# Reshaping a Minibinder Against a DUF3892 Domain, Change by Change

The target is a bacterial DUF3892 domain-containing protein, and the binder is a minibinder of 94 residues.

Target sequence: MAKIQKISLPNGETVEAEDIEITQTSEHWNQYLLEDGSLIKVKLVASKIVRVLDRYDHAGNPIYLVNSSNVIAVDSPDHLKRK

Starting binder sequence: DTIELTFNFTWLITPDPDDPIYAVKFEVENIEEFSKNFPSKDAFIKIVLALLKISVKVFFSQFNPKDPKDETIEEVEKEVEKGLKKIIKEVLAS

Predicted starting complex, target first:
């Protein structure tokens, strides 16, 4: 059953959108080793996807609004930590 | 001993690889606690801005498998960086 709601776009415009259920995910941890020895791990988690009704790009594709969280873990060498 | 930071994004996207990301809203969690773990304000600012740029690039790589235009990524990075700098200024002033 489709769930329609009004949402505010980042530009302030209010539009109608349909909630789209995420049925499958494939998530990857990205790791970045910095020159100072710190290790950064980043994982992107999409929490909500809605399809904006009656709004399309120039090629006719639908437009989606995605809420995501980038969970970042930083592990730094002891000499860079506050003491 | 791991320090965590979470960026929350609201993206407006399309499947078109040539124009995939349009506008973004941005929030950050745990930035005050995160800031306490660095020896200087400069170190904290450098890391947080680098993490933001990484977070934007991670989103583009996972939601747009083709390489998006550099101008699009840079424009998004500038927009979210502007908001983050404002948040950083408030955190450091308290």
């Amino acid at each position: 059953m489709a769930k329609i709601q009004k949402i505010s776009l980042p530009n302030g415009e209010t539009v109608e959108a349909e909630d789209i259920e995420i049925t499958q995910t494939s998530e990857h941890w990205n790791q970045y080793l910095l020159e100072d020895g710190s290790l950064i791990k980043v994982k992107l988690v999409a929490s909500k996807i809605v399809r904006v009704l009656d709004r399309y790009d120039h090629a006719g594709n639908p437009i989606y609004l995605v809420n995501s969280s980038n969970v970042i873990a930083v592990d730094s060498p002891d000499h860079l930590k506050r003491k | 001993d791991t320090i965590e930071l979470t960026f929350n994004f609201t993206w407006l996207i399309t499947p078109d690889p040539d124009d995939p990301i349009y506008a973004v809203k941005f929030e950050v969690e745990n930035i005050e606690e995160f800031s306490k773990n660095f020896p200087s304000k400069d170190a904290f600012i450098k890391i947080v801005l680098a993490l933001l740029k990484i977070s934007v690039k991670v989103f583009f790589s996972q939601f747009n498998p083709k390489d998006p235009k550099d101008e699009t990524i840079e424009e998004v990075e500038k927009e979210v960086e502007k908001g983050l700098k404002k948040i950083i200024k408030e955190v450091l002033a308290s």

Every structure, contact and binding outcome below is computed; none has been measured in an experiment.

The target offers a long strand, roughly I63 to D75, with an exposed edge. The binder's strand 1 lies along that edge, and the backbones of I3, L5, F7, F9, W11 and I13 pair with target V74, I72, N70, S68, V66 and Y64. Beside it, binder helix 2 crosses a greasy patch formed by target Y32, I40, V42 and L44. Binder loops reach target P10, D57 and N61. Each mutant below is built from the current lead, which at first is the starting design.

## T14N, I47L, I54Q and S55N

This mutant changes one loop residue, T14N, and three residues of helix 2: I47L, I54Q and S55N. It is strongly disfavored by the calculation, so the starting design stays the current lead. There, T14 hydrogen-bonds to target D57, I47 lightly touches L34, I54 rests against Y32, and the backbone of S55 hydrogen-bonds to N70. The mutant's placement is too uncertain to show what replaces these contacts. I54Q may contribute, since it sets a polar amide where a greasy side chain met an aromatic ring, but the four changes cannot be separated.

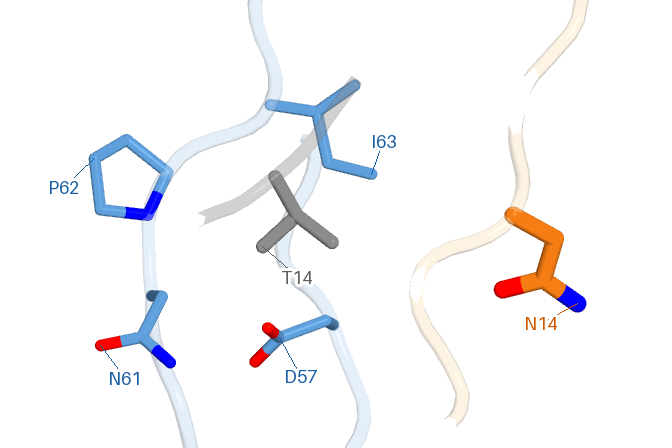
T14N laid onto the earlier design's pose, near target D57 and I63 (old side chain gray, new one orange, target residues blue). Here and below, any dashes link polar atoms that lie close in one sampled model; a bond that most other predictions lack is treated as absent in the text.

## E4Q, L5A and Q62E

Here E4Q and L5A fall in strand 1, and Q62E in helix 2. The mutant is computed to be unfavorable, and the current lead is kept. In that lead, E4 lies against target A73, L5 pairs its backbone with I72, and Q62 makes only light contact with H28, N30 and L44. The model does not settle on a dependable arrangement for the mutant, so the new contacts are unknown. One plausible factor is L5A, because alanine offers much less greasy surface than leucine.

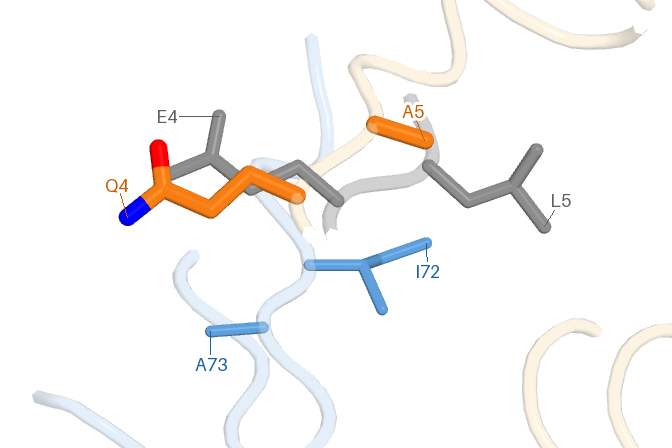
L5A and E4Q beside target I72 and A73.

## D1Y, T6I and Q62E

D1Y alters the loop at the binder's start, T6I lies in strand 1, and Q62E returns in helix 2. Predicted affinity is essentially unchanged, and the current lead keeps its place. Y1 gains a backbone pairing with target S76 and lies against S76 and K81, where D1 had only grazed V74, D75 and K81. I6 touches S69, N70 and V71 as lightly as T6 did, while E62 shifts to a faint contact with S26. Elsewhere, T2 gains a hydrogen bond to D75 and L12 meets P10, but the S55 backbone loses its bond to N70. Gains and losses may roughly cancel.

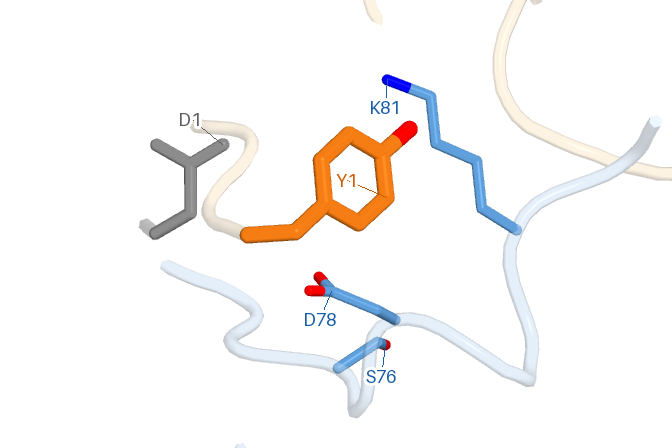
D1Y beside target S76 and K81.

## I3A, L12F, S55F and F63V

Two changes, I3A and L12F, are in strand 1; S55F and F63V are in helix 2. Predicted affinity falls sharply, and the current lead stands. In it, I3 pairs its backbone with target V74, L12 rests on I63, the S55 backbone bonds to N70, and F63 covers L44, A46 and V66. No trustworthy placement emerges for the mutant. Phenylalanine is far bulkier than serine, so S55F may crowd the contact with N70, though any of the four changes could be responsible.

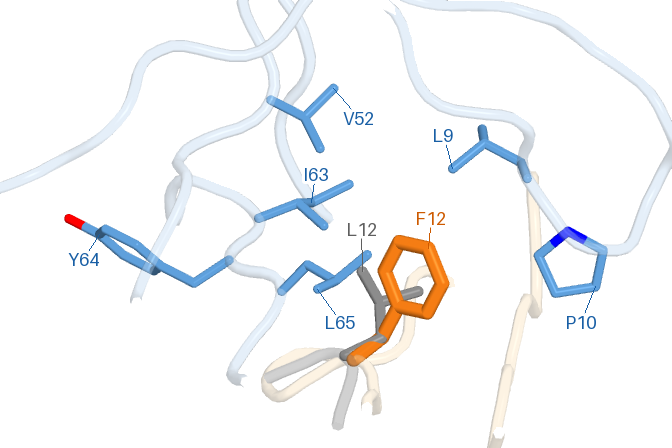
L12F among target P10, I63 and L65.

## T6I, P39A, I54L and F59S

This set joins T6I in strand 1 and P39A in a loop to I54L and F59S in helix 2. It is computed to be favorable and becomes the current lead. I6 now rests on target V71. L54 keeps its contact with Y32 and adds V42. S59 gives up the contact F59 had with L44 but hydrogen-bonds to N70, which may suit that polar residue better than a phenylalanine ring does. A39 loses the light touches P39 had with L80 and R82.

Around them, S55 gains a hydrogen bond to N70 and Q62 meets L44, while W11 gives up V66 and V58 gives up L44. The gain belongs to the set, not to any one change.

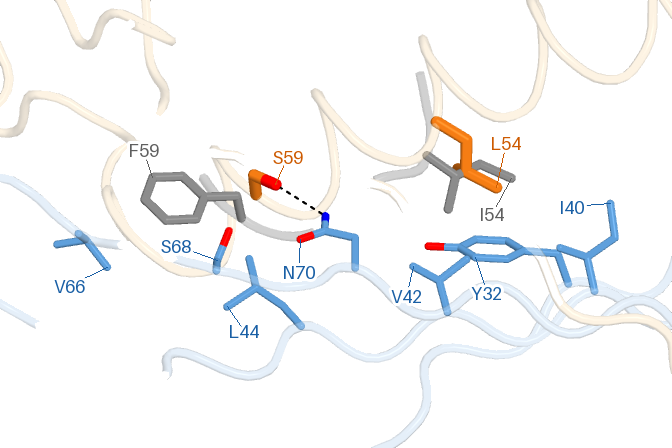
I54L and F59S near target Y32, V42, L44 and N70.

## D1E, I3S, F9D and T14N

D1E and T14N lie in loops, I3S and F9D in strand 1. The mutant is disfavored by the calculation, and the current lead remains. S3 loses the backbone pairing with target V74, keeping only light touches there. D9 keeps its pairing with S68 and adds a hydrogen bond to it, but no longer covers N70. E1 has no lasting contact, and N14 merely brushes D57 and I63, which T14 had pressed against. W11 also loses its hydrogen bond to S68. I3S may loosen this end of the strand by replacing a greasy side chain with a small polar one.

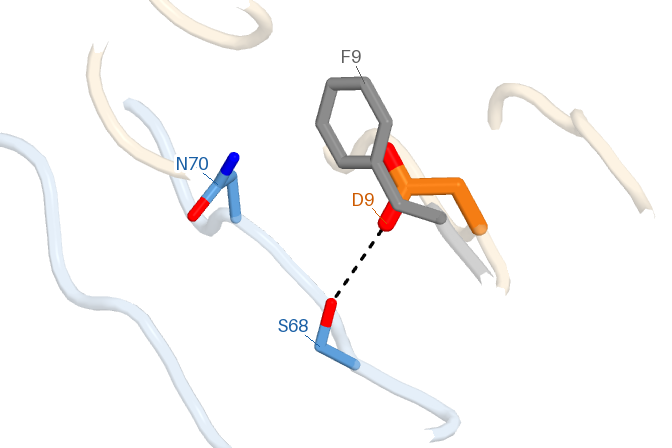
F9D beside target S68 and N70.

## D1E, L12D, F34L and L51G

D1E is at the start of the chain, L12D in strand 1, F34L in helix 1 and L51G in helix 2. Predicted affinity drops by a large margin; the current lead is unchanged. Its D1 makes only light contacts, but L12 covers target I63 and L65, F34 rests on V74, and L51 sits against I40 and I72. The mutant's own pose is unreliable. L12D would set a negative charge against greasy I63 and L65, a likely part of the penalty, but the set does not isolate it.

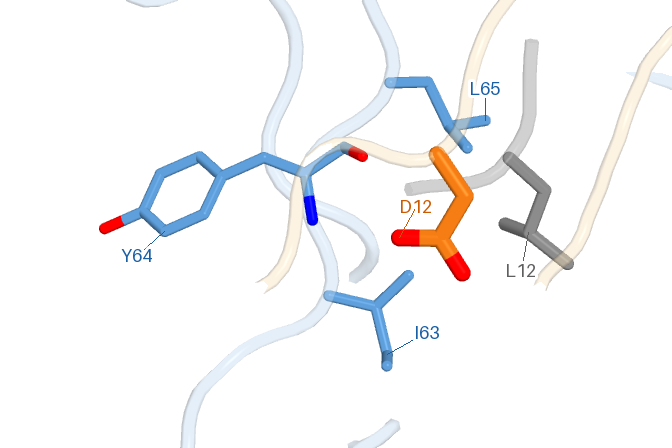
L12D facing target I63 and L65.

## I13V, K36E, L51A and Q62V

This mutant combines I13V in strand 1, K36E in helix 1, and L51A and Q62V in helix 2. The calculation favors it, and it takes over as the current lead. The changed positions hold their contacts: V13 pairs with target Y64 and rests on V66, the E36 backbone bonds to R82, A51 meets I40 and I72, and V62 meets L44.

New backbone pairings join N37 to R82 and A39 to L80. On the other side of the ledger, E4 leaves A73, L54 leaves V42, and I6 trades V71 for S69. K36E may help by placing a negative charge, instead of a positive one, near positively charged R82.

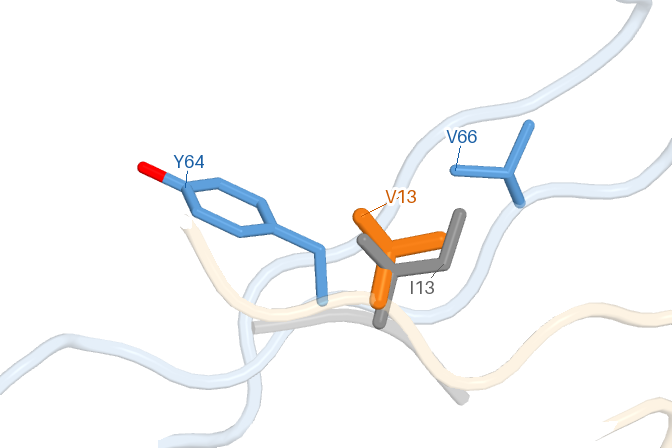
I13V beside target Y64 and V66.

## F7E, F9H, L12V and F38D

F7E, F9H and L12V all fall in strand 1, and F38D in a loop. The mutant is computed to be strongly unfavorable, leaving the current lead as it was. In that lead, F7 pairs with target N70 and covers I72, F9 pairs with S68 and covers N70, L12 rests on I63 and L65, and F38 grazes S76, L80, K81 and R82. What the mutant does instead cannot be read with confidence. The charge of F7E is a poor match for greasy I72, which may be one cause among several.

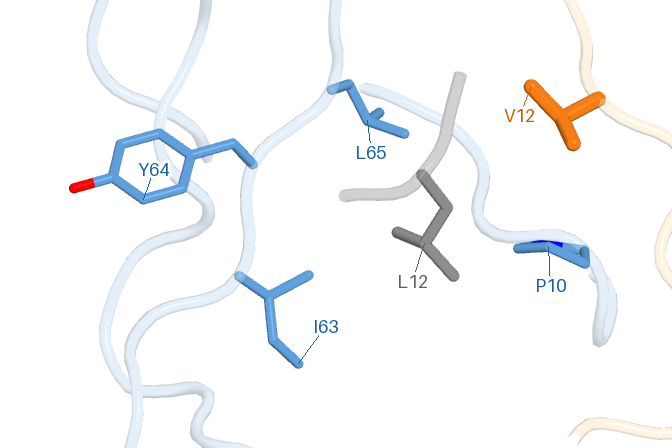
L12V laid onto the earlier design's pose, near target I63 and L65.

## I3S, N8M, V13I and F34Y

I3S, N8M and V13I lie in strand 1, and F34Y in helix 1; V13I restores the starting residue. Predicted affinity falls heavily, and the current lead holds. There, I3 and V13 pair their backbones with target V74 and Y64, N8 hydrogen-bonds to S69, and F34 rests on V74. The mutant has no well-defined pose to compare. N8M may matter, since methionine is a poor substitute for asparagine in a hydrogen bond with S69, but the changes came together.

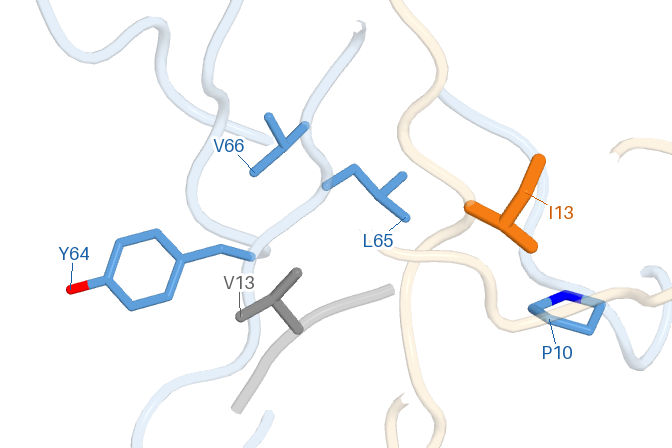
V13I laid onto the earlier design's pose, near target Y64 and V66.

## F9L, P15A, A39L and A51E

F9L is in strand 1, P15A and A39L are in loops, and A51E is in helix 2. The calculation disfavors this mutant by a wide margin, so the current lead carries on. Its F9 pairs with target S68 and covers N70, P15 touches N61, A39 pairs with and rests on L80, and A51 lies against I40 and I72. The model gives no firm replacement for any of these. A51E would bring a charged side chain to greasy I40 and I72, a probable but unisolated cost.

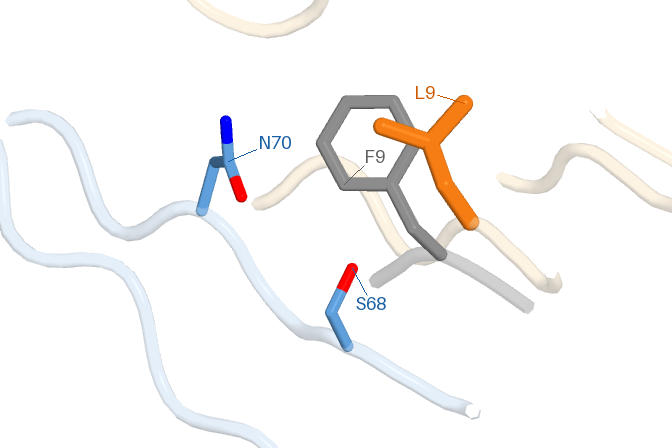
F9L beside target S68 and N70.

## E4K, F7D and L54Y

Strand 1 receives E4K and F7D, and helix 2 receives L54Y. Predicted affinity again falls by a large amount, and the current lead stays. In it, E4 lies against target V71, F7 pairs with N70 and covers I72, and L54 meets Y32 and I40. The mutant's contacts are too uncertain to describe. As with F7E, F7D swaps an aromatic ring for a negative charge beside I72, which could account for some of the loss.

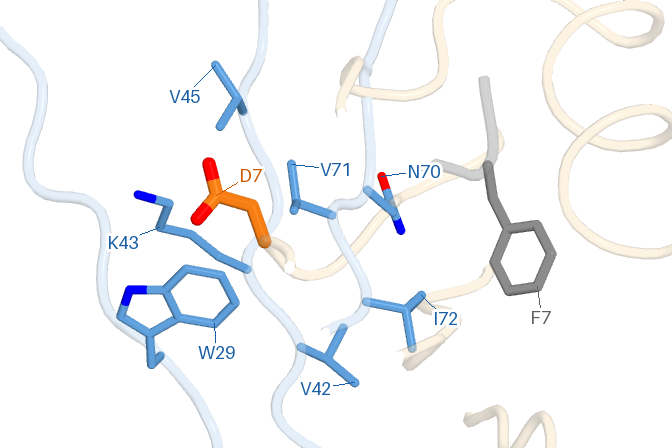
F7D laid onto the earlier design's pose, near target N70 and I72.

## D1G, T14S and V24L

D1G and T14S are loop changes, and V24L is in strand 2. The mutant is computed to be favorable and becomes the current lead. G1 keeps the light touches D1 had with target V74, D75 and K81. S14 only brushes D57 and I63, a weaker contact than T14 made with D57. L24 still covers P10, and its larger greasy side chain may do so more fully than valine. Nearby, L12 adds L9, D19 reaches D57, and E4 regains A73. The three changes share the credit.

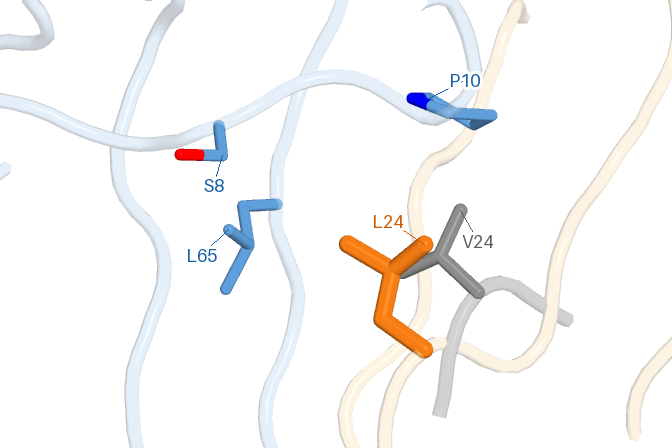
V24L beside target P10.

## L5A, P15D, D16Q and A51D

L5A is in strand 1, P15D and D16Q are neighbors in a loop, and A51D is in helix 2. This mutant is strongly disfavored, and the current lead is retained. There, L5 pairs with target I72, P15 touches N61 and Y64, and A51 rests on I40. The D16 backbone bonds to D57, although the two side chains carry like charges. The model cannot place the mutant securely. A51D, like A51E, would set a charge against greasy I40, though blame cannot be assigned within the set.

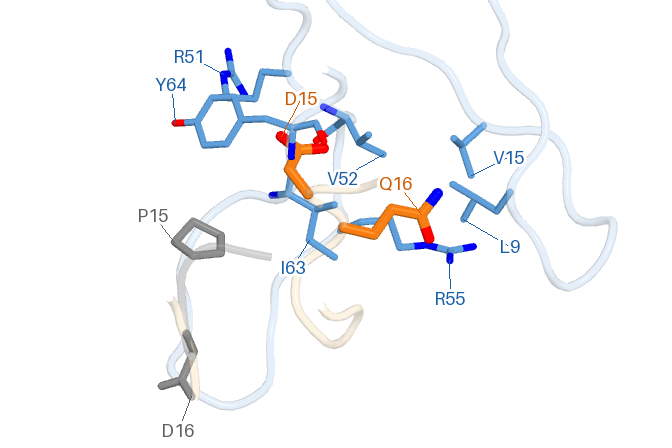
P15D and D16Q laid onto the earlier design's pose, near target I63 and Y64.

## L5A, P15A and I47L

L5A falls in strand 1, P15A in a loop and I47L in helix 2. Predicted affinity falls by a large margin, and the current lead remains, although this mutant's pose is clear. A5 keeps the backbone pairing with target I72. A15 holds N61 but loses Y64, and L47 keeps V74 while adding I40. Farther away, N37 loses its pairing with R82, A39 its contact with L80, and V58 its contact with Y32. Smaller side chains at 5 and 15 may bury less greasy surface, but these contacts do not fully explain so large a drop.

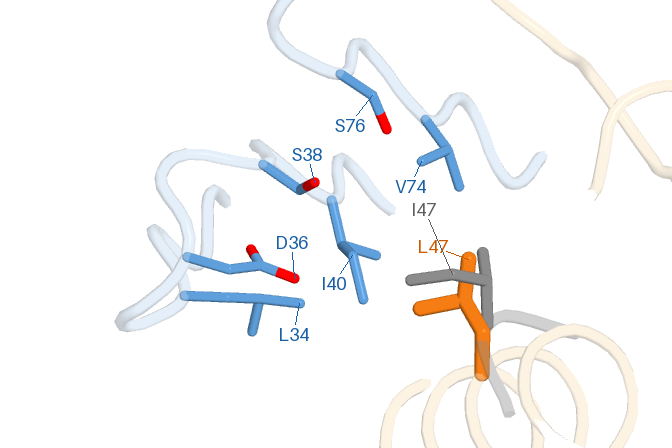
I47L near target I40 and V74.

## F7W, F9V and A43L

F7W and F9V alter strand 1, and A43L alters helix 2. The mutant is computed to be unfavorable, and the current lead is kept. Both strand positions hold their backbone pairings, with target N70 and S68. W7, however, rests on N70 instead of I72, and V9 no longer covers N70, perhaps because valine is smaller than phenylalanine. L43 does gain contact with L80, and L5 and S55 now meet I72, but the S55 backbone loses its bond to N70.

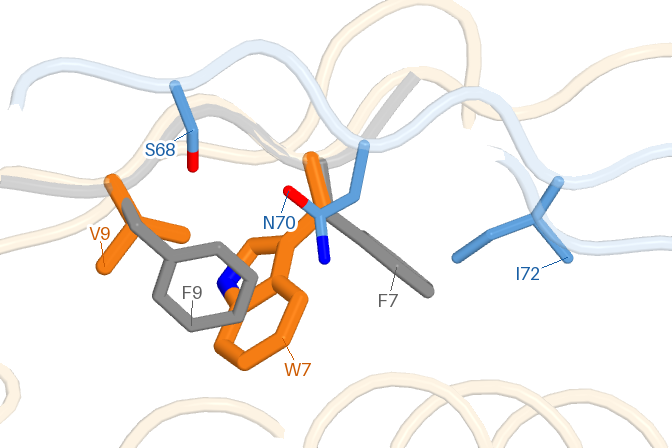
F7W and F9V beside target S68, N70 and I72.

## The final design

The best design overall is the mutant that added D1G, T14S and V24L to the earlier accepted changes. Its predicted affinity is far above that of the starting design.

Final binder sequence: GTIELIFNFTWLVSPDPDDPIYALKFEVENIEEFSENFASKDAFIKIVLAALKLSVKVSFSVFNPKDPKDETIEEVEKEVEKGLKKIIKEVLAS

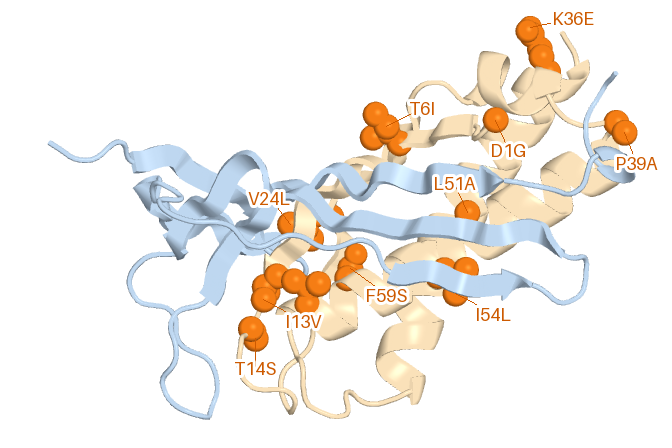
The whole final complex, with the target pale blue, the binder pale orange, and side chains that differ from the start shown as orange spheres.

## What this target wants from a binder

The predictions favor a binder strand paired along the target's V74-to-Y64 edge, with greasy side chains at 3, 5, 7, 9 and 12. Phenylalanine is the safest choice at 7 and 9: every replacement tried there, whether charged, smaller or, at 7, tryptophan, came in a disfavored set. The same holds for alanine at 5 and for each substitute for L12. Pairing alone is not enough, since some disfavored mutants keep it. Position 13 accepts isoleucine or valine, and N8 is worth keeping for S69.

On helix 2, the favored pattern is leucine at 54 near Y32 and I40, a small greasy residue at 51, valine at 62 against L44, and serines at 55 and 59 beside polar N70. Charges at 51 are best avoided. At the edges, leucine at 24 suits P10, proline at 15 is best left alone, and glutamate at 36 sits sensibly near R82. Because nearly all these changes were tried in groups, each preference is a working guide, not an isolated effect.